Biochemist: The target is an endonuclease from the Bacteroidota/Chlorobiota group: MAEKHYVYVLKSEVDGRLYKGMTQNLELRLSQHNGGKVKSTKGYMPWVLVYHEIFETRQEARLREKYLKSGAGREFLKDILAA

The starting binder is this nanobody: QVQLVESGGGLVQAGDSLRLSCAASGRIDDEYSMGWFRQALGKEREFVAVIILVANSTYYTDSVKGRFTISRDNAKNTVYLQMNSLKPEDTAVYYCARFKPVGGRLRNPERSVDYWGQGTQVTVSS

The two are predicted to dock like this:
């Protein structure tokens, strides 16, 4: 079966910071973040999904994730996301 | 090539409820988000609600939060908009939309739509 790879952006409802990650199961991963199961994000719960992209390969998703974590990716997200 | 057909619109009084349905011509794959927009006479079409199927997450414009609920049926070919506590300001043509599989809480969400329904009129009298 074809595997789907998601690159996603979460926004903290506590302070508005962004978290960028990738996963094969976006619903489960969001639940893990909001269940306090992810060390880097548990201090800023709850998190809301504000952006995602879908890729056919892990390699494509990883390249896009790296872009979104870069300064250029930050500017891209600032330009397209709602306030 | 997806066809989206809205139904459930009509004339109601302020305070009433309505449930809009959006039937797709086939199964809606989970990678697509589904949503509702509305257009009041003389105004631009505006975002109302989206369900992000891959995340089981919903998002609403501020003016409808707590009154409107978007959902999908178990057969995955129909999306609903439950509209409670309707106000005259909710009077509009309501459009179902399928989003491209890239998206989120966007500044210009209409630009991410790839298929529109034909619309259903909702009229709320005072």
């Amino acid at each position: 079966m074809a595997e789907k790879h998601y690159v996603y952006v979460l926004k903290s409802e506590v302070d508005g910071r962004l978290y960028k990650g990738m996963t094969q199961n976006l619903e489960l991963r969001l639940s893990q973040h909001n269940g306090g199961k992810v060390k880097s994000t548990k201090g800023y719960m709850p998190w809301v999904l504000v952006y995602h992209e879908i890729f056919e390969t892990r390699q494509e998703a990883r390249l896009r994730e790296k872009y979104l974590k870069s300064g250029a990716g930050r500017e891209f997200l600032k330009d397209i996301l709602a306030a | 090539q997806v066809q989206l057909v809205e139904s459930g619109g009509g004339l109601v009084q302020a305070g009433d409820s309505l449930r809009l349905s959006c039937a797709a011509s086939g199964r809606i794959d989970d990678e697509y988000s589904m949503g509702w927009f509305r257009q009041a006479l003389g105004k631009e079409r505006e975002f109302v609600a989206v369900i992000i199927l891959v995340a089981n997450s919903t998002y609403y414009t501020d003016s409808v939060k707590g009154r409107f609920t978007i959902s999908r049926d178990n057969a995955k070919n129909t999306v609903y908009l439950q509209m409670n506590s309707l106000k005259p300001e909710d009077t509009a043509v309501y459009y179902c939309a399928r989003f491209k599989p890239v998206g989120g809480r966007l500044r210009n969400p209409e630009r991410s739509v790839d298929y529109w329904g034909q619309g259903t009129q909702v009229t709320v009298s005072s």

Structural biologist: All the structures and binding effects here come from a prediction model, not from laboratory measurement.

Biochemist: Numbering sequentially along each chain, take binder Arg105 to Asn and Arg107 to Asp, in CDR3. Arg105 lies against target Val48 and Val50 and hydrogen-bonds to the backbone of Leu49, Val50 and Ala82. Arg107 bonds to the target backbone from Lys78 to Leu81. Is this mutant expected to bind better?

Structural biologist: No, it is predicted to bind far worse, with no reliable placement on the target. Shorter side chains probably cannot reach the backbone carbonyls that arginine can.

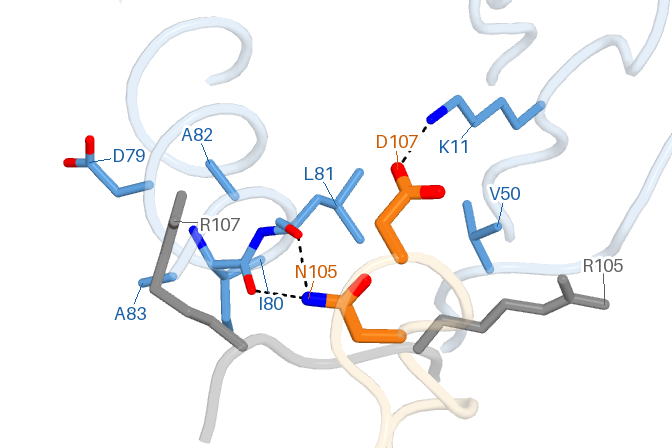
Arg105 to Asn and Arg107 to Asp near target Val50 and Asp79 to Ala83, with old side chains gray, new ones orange and the target blue. Throughout, dashed lines are the polar contacts of just the one model drawn; only those that persist from model to model count as bonds in the text.

Biochemist: Imagine Pro101 to Phe with Leu106 to Pro. Pro101 grazes target His52 and Ile54, while Leu106 rests on Tyr51 and Ile80. How would computed affinity compare with the parent sequence?

Structural biologist: Predicted affinity is much lower, and the complex is uncertain. Proline may distort the loop between the binder's Arg105 and Arg107, though Phe101 could contribute.

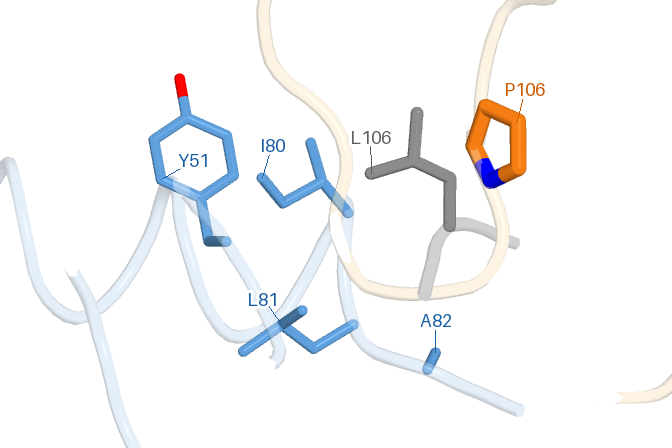
Leu106 to Pro beside target Tyr51 and Ile80.

Biochemist: How does Asn56 to Ile with Arg107 to Gln rank? Asn56, in CDR2, touches and hydrogen-bonds to target Glu27, and Arg107 holds the backbone around Ile80.

Structural biologist: Far below the parent sequence in predicted binding. Ile56 touches Glu27 without bonding, and Gln107 keeps only the backbone-to-backbone bond with Ile80. These polar losses apparently outweigh a new bond from binder Tyr59 to target Leu49.

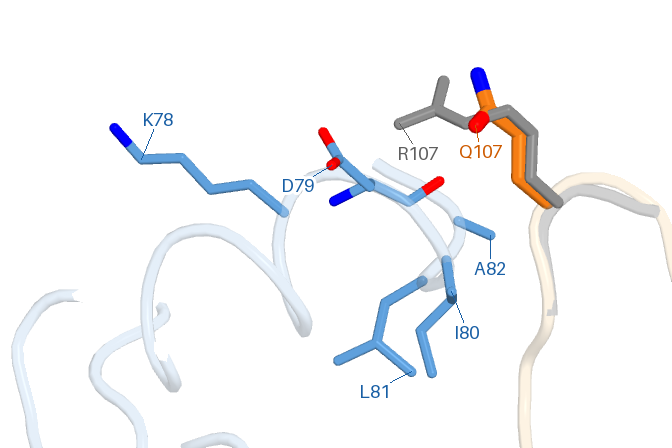
Arg107 to Gln beside target Lys78 to Ala82.

Biochemist: Is the mutant with Glu31 to Asp and Ile52 to Leu predicted to bind less well? Glu31, in CDR1, forms a salt bridge with target Lys4 and touches Ile54. Binder Ile52 contacts target Leu49.

Structural biologist: Yes, far less well in the model. Those contacts survive and Asp31 gains a bond to target Tyr6, but binder Ala55 and Asn56 lose target Leu26 and Glu27. Even these conservative edits seem to shift CDR2.

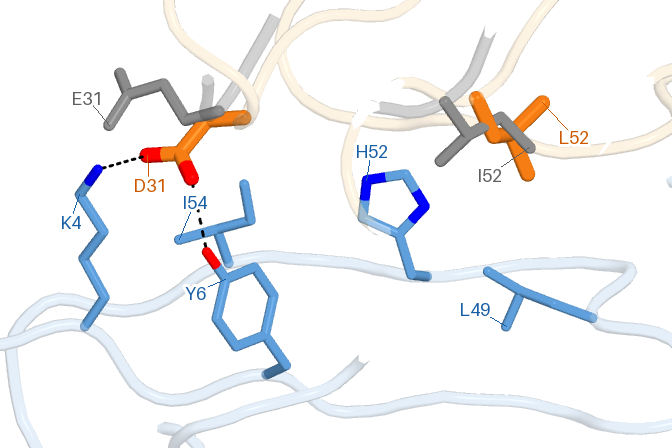
Glu31 to Asp and Ile52 to Leu among target Lys4, Tyr6, Leu49 and Ile54.

Biochemist: Is modelled binding better with Asn56 to Ile and Leu106 to Ile? Asn56 bonds to target Glu27, and Leu106 meets Tyr51 and Ile80.

Structural biologist: No, it is predicted to be far worse. Ile56 cannot make that bond, and Ile106 keeps Ile80 but loses Tyr51, perhaps because branching near the backbone limits its reach.

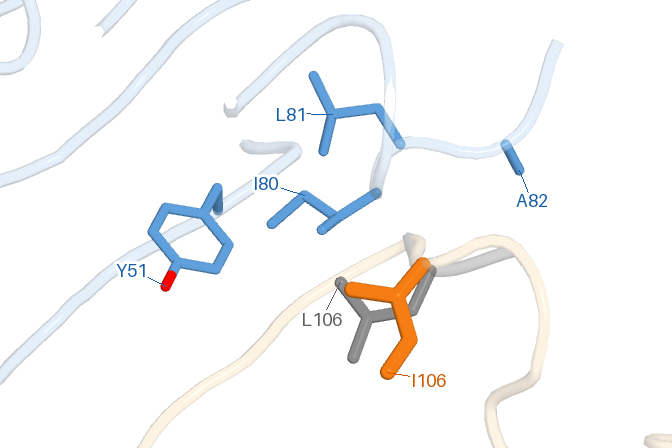
Leu106 to Ile beside target Tyr51 and Ile80.

Biochemist: Suppose Ala55 goes to Ile and Pro101 to Phe. Ala55 touches target Leu26, and Pro101 only brushes the target. What happens to predicted affinity?

Structural biologist: Computed affinity falls steeply. Ile55 adds target Leu49, and Phe101 reaches Tyr51, Glu53, Phe76 and Ile80. However, binder Glu31 loses its salt bridge, Asn56 its hydrogen bond and Ile52 its Leu49 contact. The added bulk probably displaces the binder.

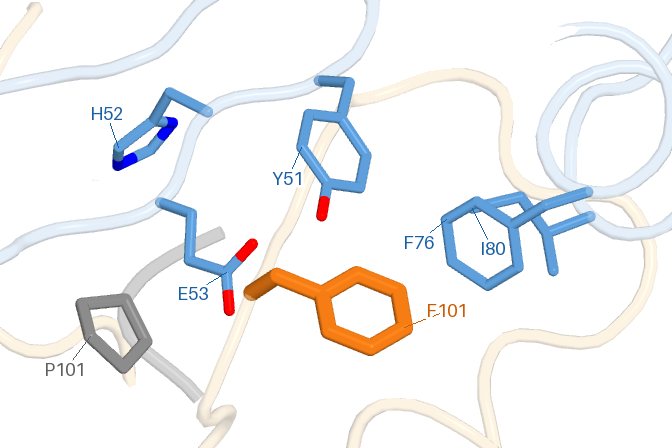
Pro101 to Phe near target Tyr51, Glu53, Phe76 and Ile80, with the old binder laid onto the new pose.

Biochemist: Where does Val54 to Ala with Arg107 to Tyr rank? Binder Val54 sits against target Tyr6 and shares a backbone bond with Glu27. Arg107 grips the backbone around Ile80.

Structural biologist: Far below the parent sequence, by prediction, with no dependable pose. Alanine offers Tyr6 less surface, and tyrosine is unlikely to reproduce arginine's bonding.

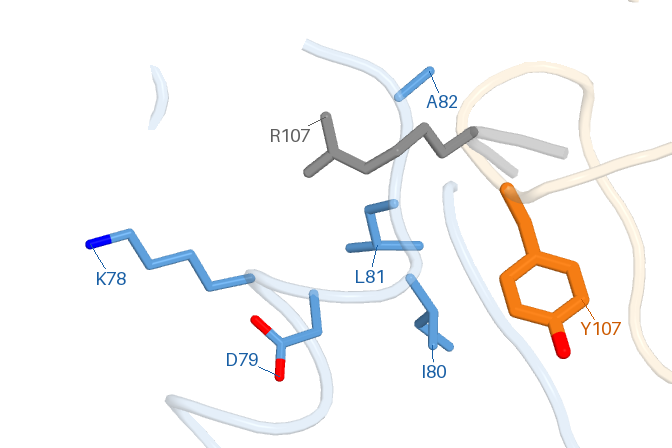
Arg107 to Tyr near target Lys78 to Ala82, with the mutant laid onto the earlier pose.

Biochemist: Does Asn56 to Gln with Gly103 to Asn weaken computed binding? Asn56 bonds to target Glu27, and Gly103 bonds through its backbone to His52.

Structural biologist: Yes, predicted binding is weaker. Gln56 touches Glu27 without bonding, perhaps being too long. Asn103 keeps only the backbone-to-backbone link to His52, although binder Pro101 gains a bond to that histidine.

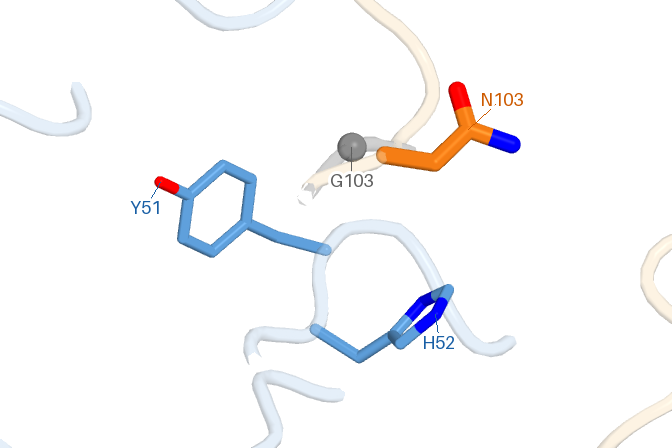
Gly103 to Asn beside target Tyr51 and His52.

Biochemist: Do Asn56 to Met and Pro101 to Gln improve predicted binding? The old residues bond to target Glu27 and skim His52 and Ile54, respectively.

Structural biologist: No, the model has it worse. Met56 loses the hydrogen bond, and Gln101 only skims target His52 to Ile54, so probably nothing makes up the loss.

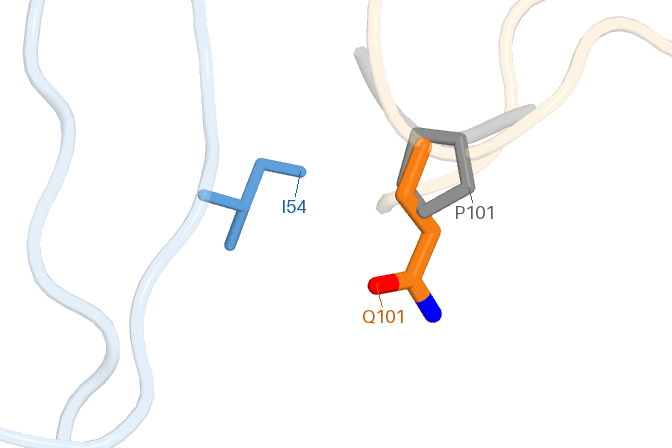
Pro101 to Gln beside target Ile54.

Biochemist: Picture Ser57 to Phe with Val102 to Asp. Ser57 has no lasting target contact, and Val102 lies against target Tyr51 and Glu53. How does modelled affinity compare?

Structural biologist: Predicted affinity is higher, so this mutant becomes the parent sequence. Phe57 covers a hydrophobic patch of target Leu30, Val48 and Leu49. Asp102 bonds to the backbone of target Ile54, despite Glu53's like charge nearby. Binder Pro101 gains a bond to His52, while Arg107 loses its bond to Leu81. Either edit could account for the gain.

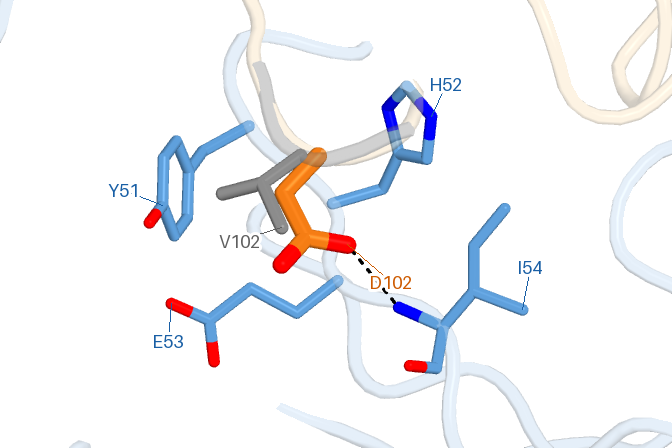
Val102 to Asp beside target Tyr51 to Ile54.

Biochemist: How does Ala55 to Val with Arg105 to Ile rank against that parent sequence? Ala55 touches target Leu26, while Arg105 lies on Val50 and shares backbone bonds with Val50 and Ala82.

Structural biologist: Far below it in predicted binding, without a trustworthy pose. Isoleucine lacks arginine's reach and polar tip, and valine may crowd Leu26.

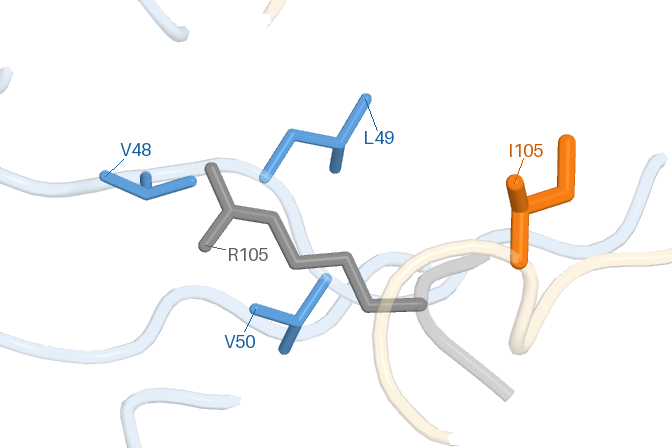
Arg105 to Ile beside target Val48, Leu49 and Val50.

Biochemist: Is the mutant with Phe57 to Glu and Asp102 back to Val expected to bind less well? Phe57 covers the target's Leu30 patch, and Asp102 bonds to Ile54.

Structural biologist: Yes, far less well by prediction. Glu57 retains only Leu30. Val102 regains Tyr51 but loses the Ile54 bond, and binder Pro101 releases His52. A carboxylate probably suits that greasy patch poorly, though the reversion may matter too.

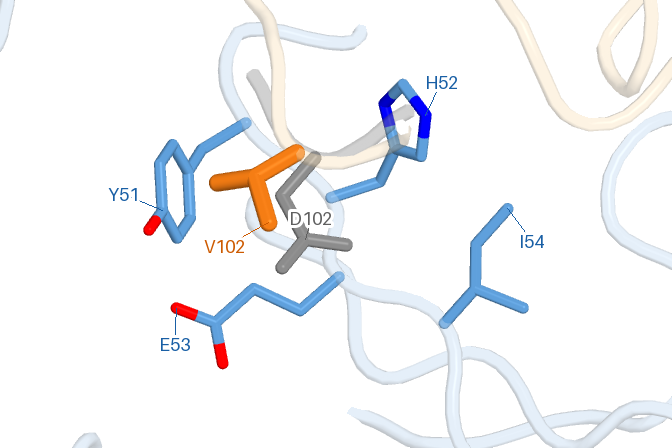
Asp102 to Val beside target Tyr51 to Ile54.

Biochemist: Is computed binding better with Ala55 to Val and Arg105 to Asp? Again, the old residues meet target Leu26, and Val50 and Ala82, respectively.

Structural biologist: No, it is predicted to be far worse, with no clear docking position. Aspartate is likely unwelcome beside valine and backbone carbonyls, but Val55 may share responsibility.

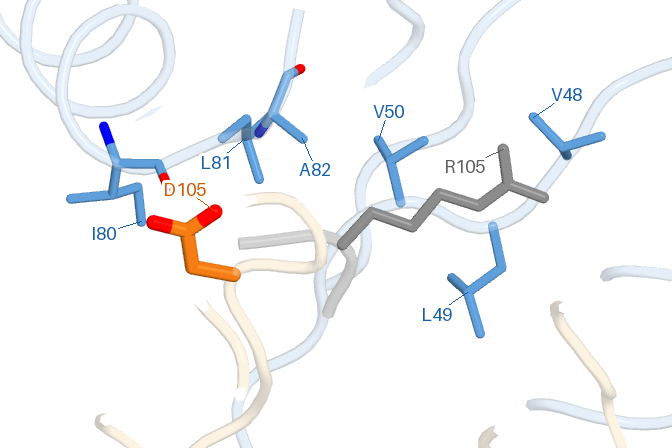
Arg105 to Asp near target Val48 to Val50 and Ile80 to Ala82, with the mutant laid onto the earlier pose.

Biochemist: Imagine Asn56 to Ser with Asp102 to Glu. Asn56 bonds to target Glu27, while Asp102 touches Glu53 and bonds to Ile54. What of predicted affinity?

Structural biologist: Expected affinity is much lower. Ser56 preserves the Glu27 bond, but Glu102 touches Glu53 without bonding to Ile54. Glutamate may be too long, although that hardly explains so large a drop.

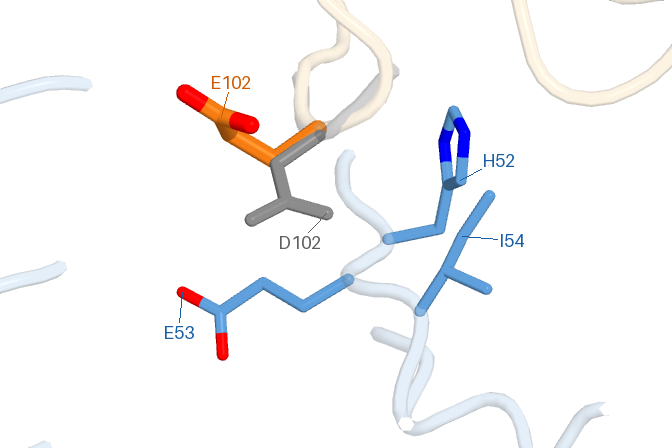
Asp102 to Glu beside target His52, Glu53 and Ile54.

Biochemist: How should Phe57 to Tyr with Leu106 to Met rank? Phe57 contacts target Leu30, Val48 and Leu49, and Leu106 contacts Tyr51 and Ile80.

Structural biologist: Above the parent sequence in predicted binding, so both edits carry forward. Tyr57 gives up Val48 but keeps Leu30 and Leu49, and bonds to the Leu49 backbone. Flexible Met106 retains both of leucine's partners. Binder Arg105 also bonds to Leu49 again, while Ile52 loses it. Tyrosine's hydroxyl plausibly helps, but the edits cannot be separated.

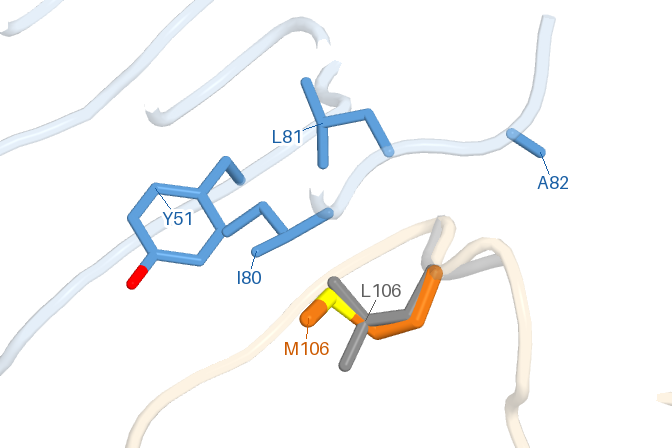
Leu106 to Met beside target Tyr51 and Ile80.

Biochemist: Is the mutant with Val54 to Tyr and Arg105 to Glu predicted to bind less well? Binder Val54 touches target Tyr6, and Arg105 engages Val48 to Val50 and Ala82.

Structural biologist: Yes, far less well in the prediction, and the pose is unresolved. Glutamate cannot donate arginine's side-chain hydrogen bonds, and tyrosine may be too bulky beside Tyr6.

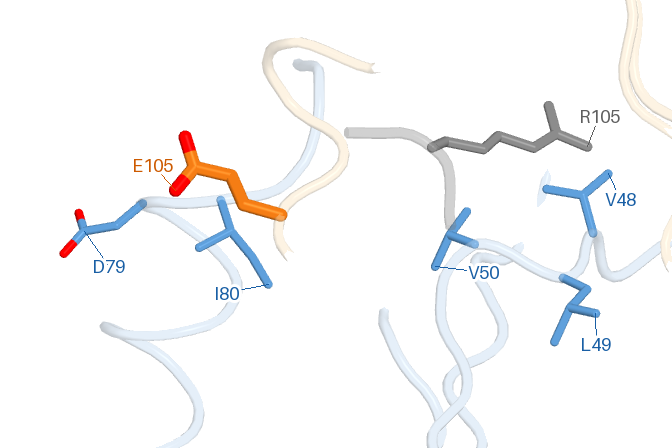
Arg105 to Glu near target Val48 to Val50, Asp79 and Ile80, with the mutant laid onto the earlier pose.

Biochemist: Are Pro101 to Phe and Gly103 to Tyr expected to improve binding? Both old residues bond through their backbones to target His52.

Structural biologist: No, modelled binding is far worse. Phe101 finds no stable contact, and Tyr103 keeps only the backbone-to-backbone link. Binder Ile52 now touches His52, but Arg105 loses its Leu49 bond. The rings probably disturb the loop's close fit.

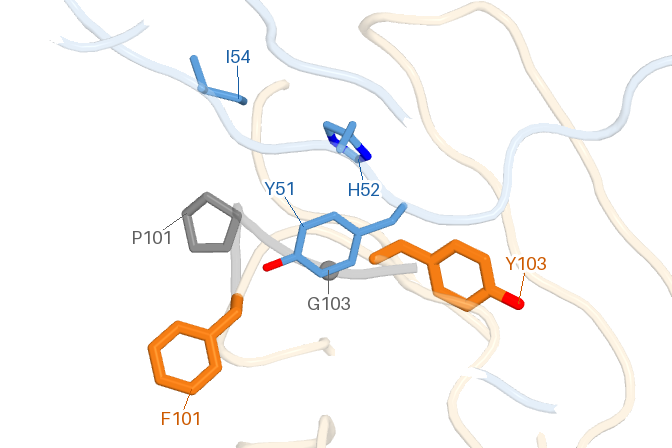
Gly103 to Tyr and Pro101 to Phe beside target Tyr51, His52 and Ile54.

Biochemist: Suppose Ser33 goes to Asp and Gly103 to Glu. Ser33 lightly touches target His52, to which Gly103 bonds. How does computed affinity compare?

Structural biologist: Predicted affinity is much lower, with no settled pose. A side chain at 103 may obstruct the approach to His52, and both edits add negative charge to a binder already facing target Glu53.

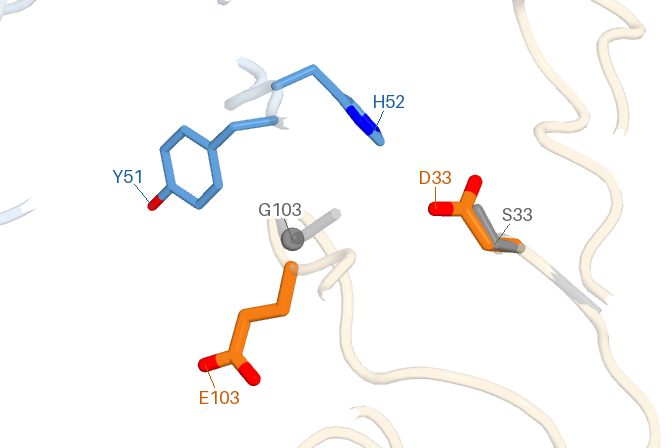
Gly103 to Glu and Ser33 to Asp near target Tyr51 and His52, with the mutant laid onto the earlier pose.

Biochemist: Which design is best overall?

Structural biologist: The one with Tyr57, Asp102 and Met106, predicted to bind far better than the start, with a confidently modelled interface: QVQLVESGGGLVQAGDSLRLSCAASGRIDDEYSMGWFRQALGKEREFVAVIILVANYTYYTDSVKGRFTISRDNAKNTVYLQMNSLKPEDTAVYYCARFKPDGGRMRNPERSVDYWGQGTQVTVSS

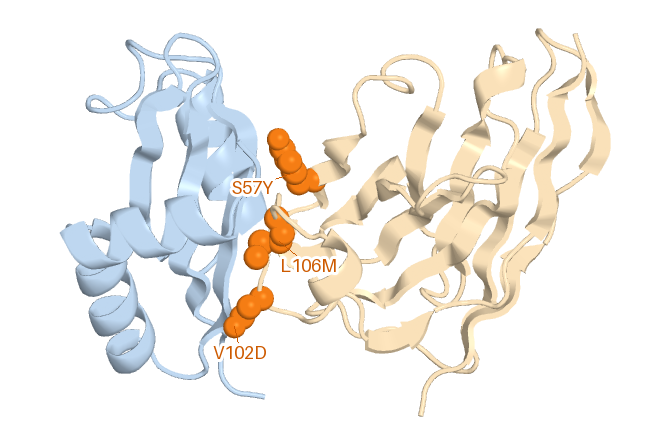
The final complex, with the target pale blue, the binder pale orange and side chains that differ from the start as orange spheres.

Biochemist: What does this target want from a binder?

Structural biologist: The predictions favor a CDR3 that hydrogen-bonds to the target's backbone, along the Leu49 to Ile54 strand and from Lys78 to Ala82. That means arginines at binder positions 105 and 107, glycine at 103 and proline at 101, with a short aspartate at 102 to reach Ile54. Methionine or leucine at 106 spans target Tyr51 and Ile80.

In CDR2, they favor an aromatic residue at 57, preferably tyrosine, over target Leu30 and Leu49. Compact Val54 and Ala55 suit target Tyr6 and Leu26, and Asn56 supplies a hydrogen bond to Glu27. In CDR1, Glu31 pairs with target Lys4.

They disfavor replacing either arginine, adding bulk at 55, 101 or 103, putting proline or isoleucine at 106, and placing an acid at 57. Since the edits come in pairs, each single-position preference remains an inference.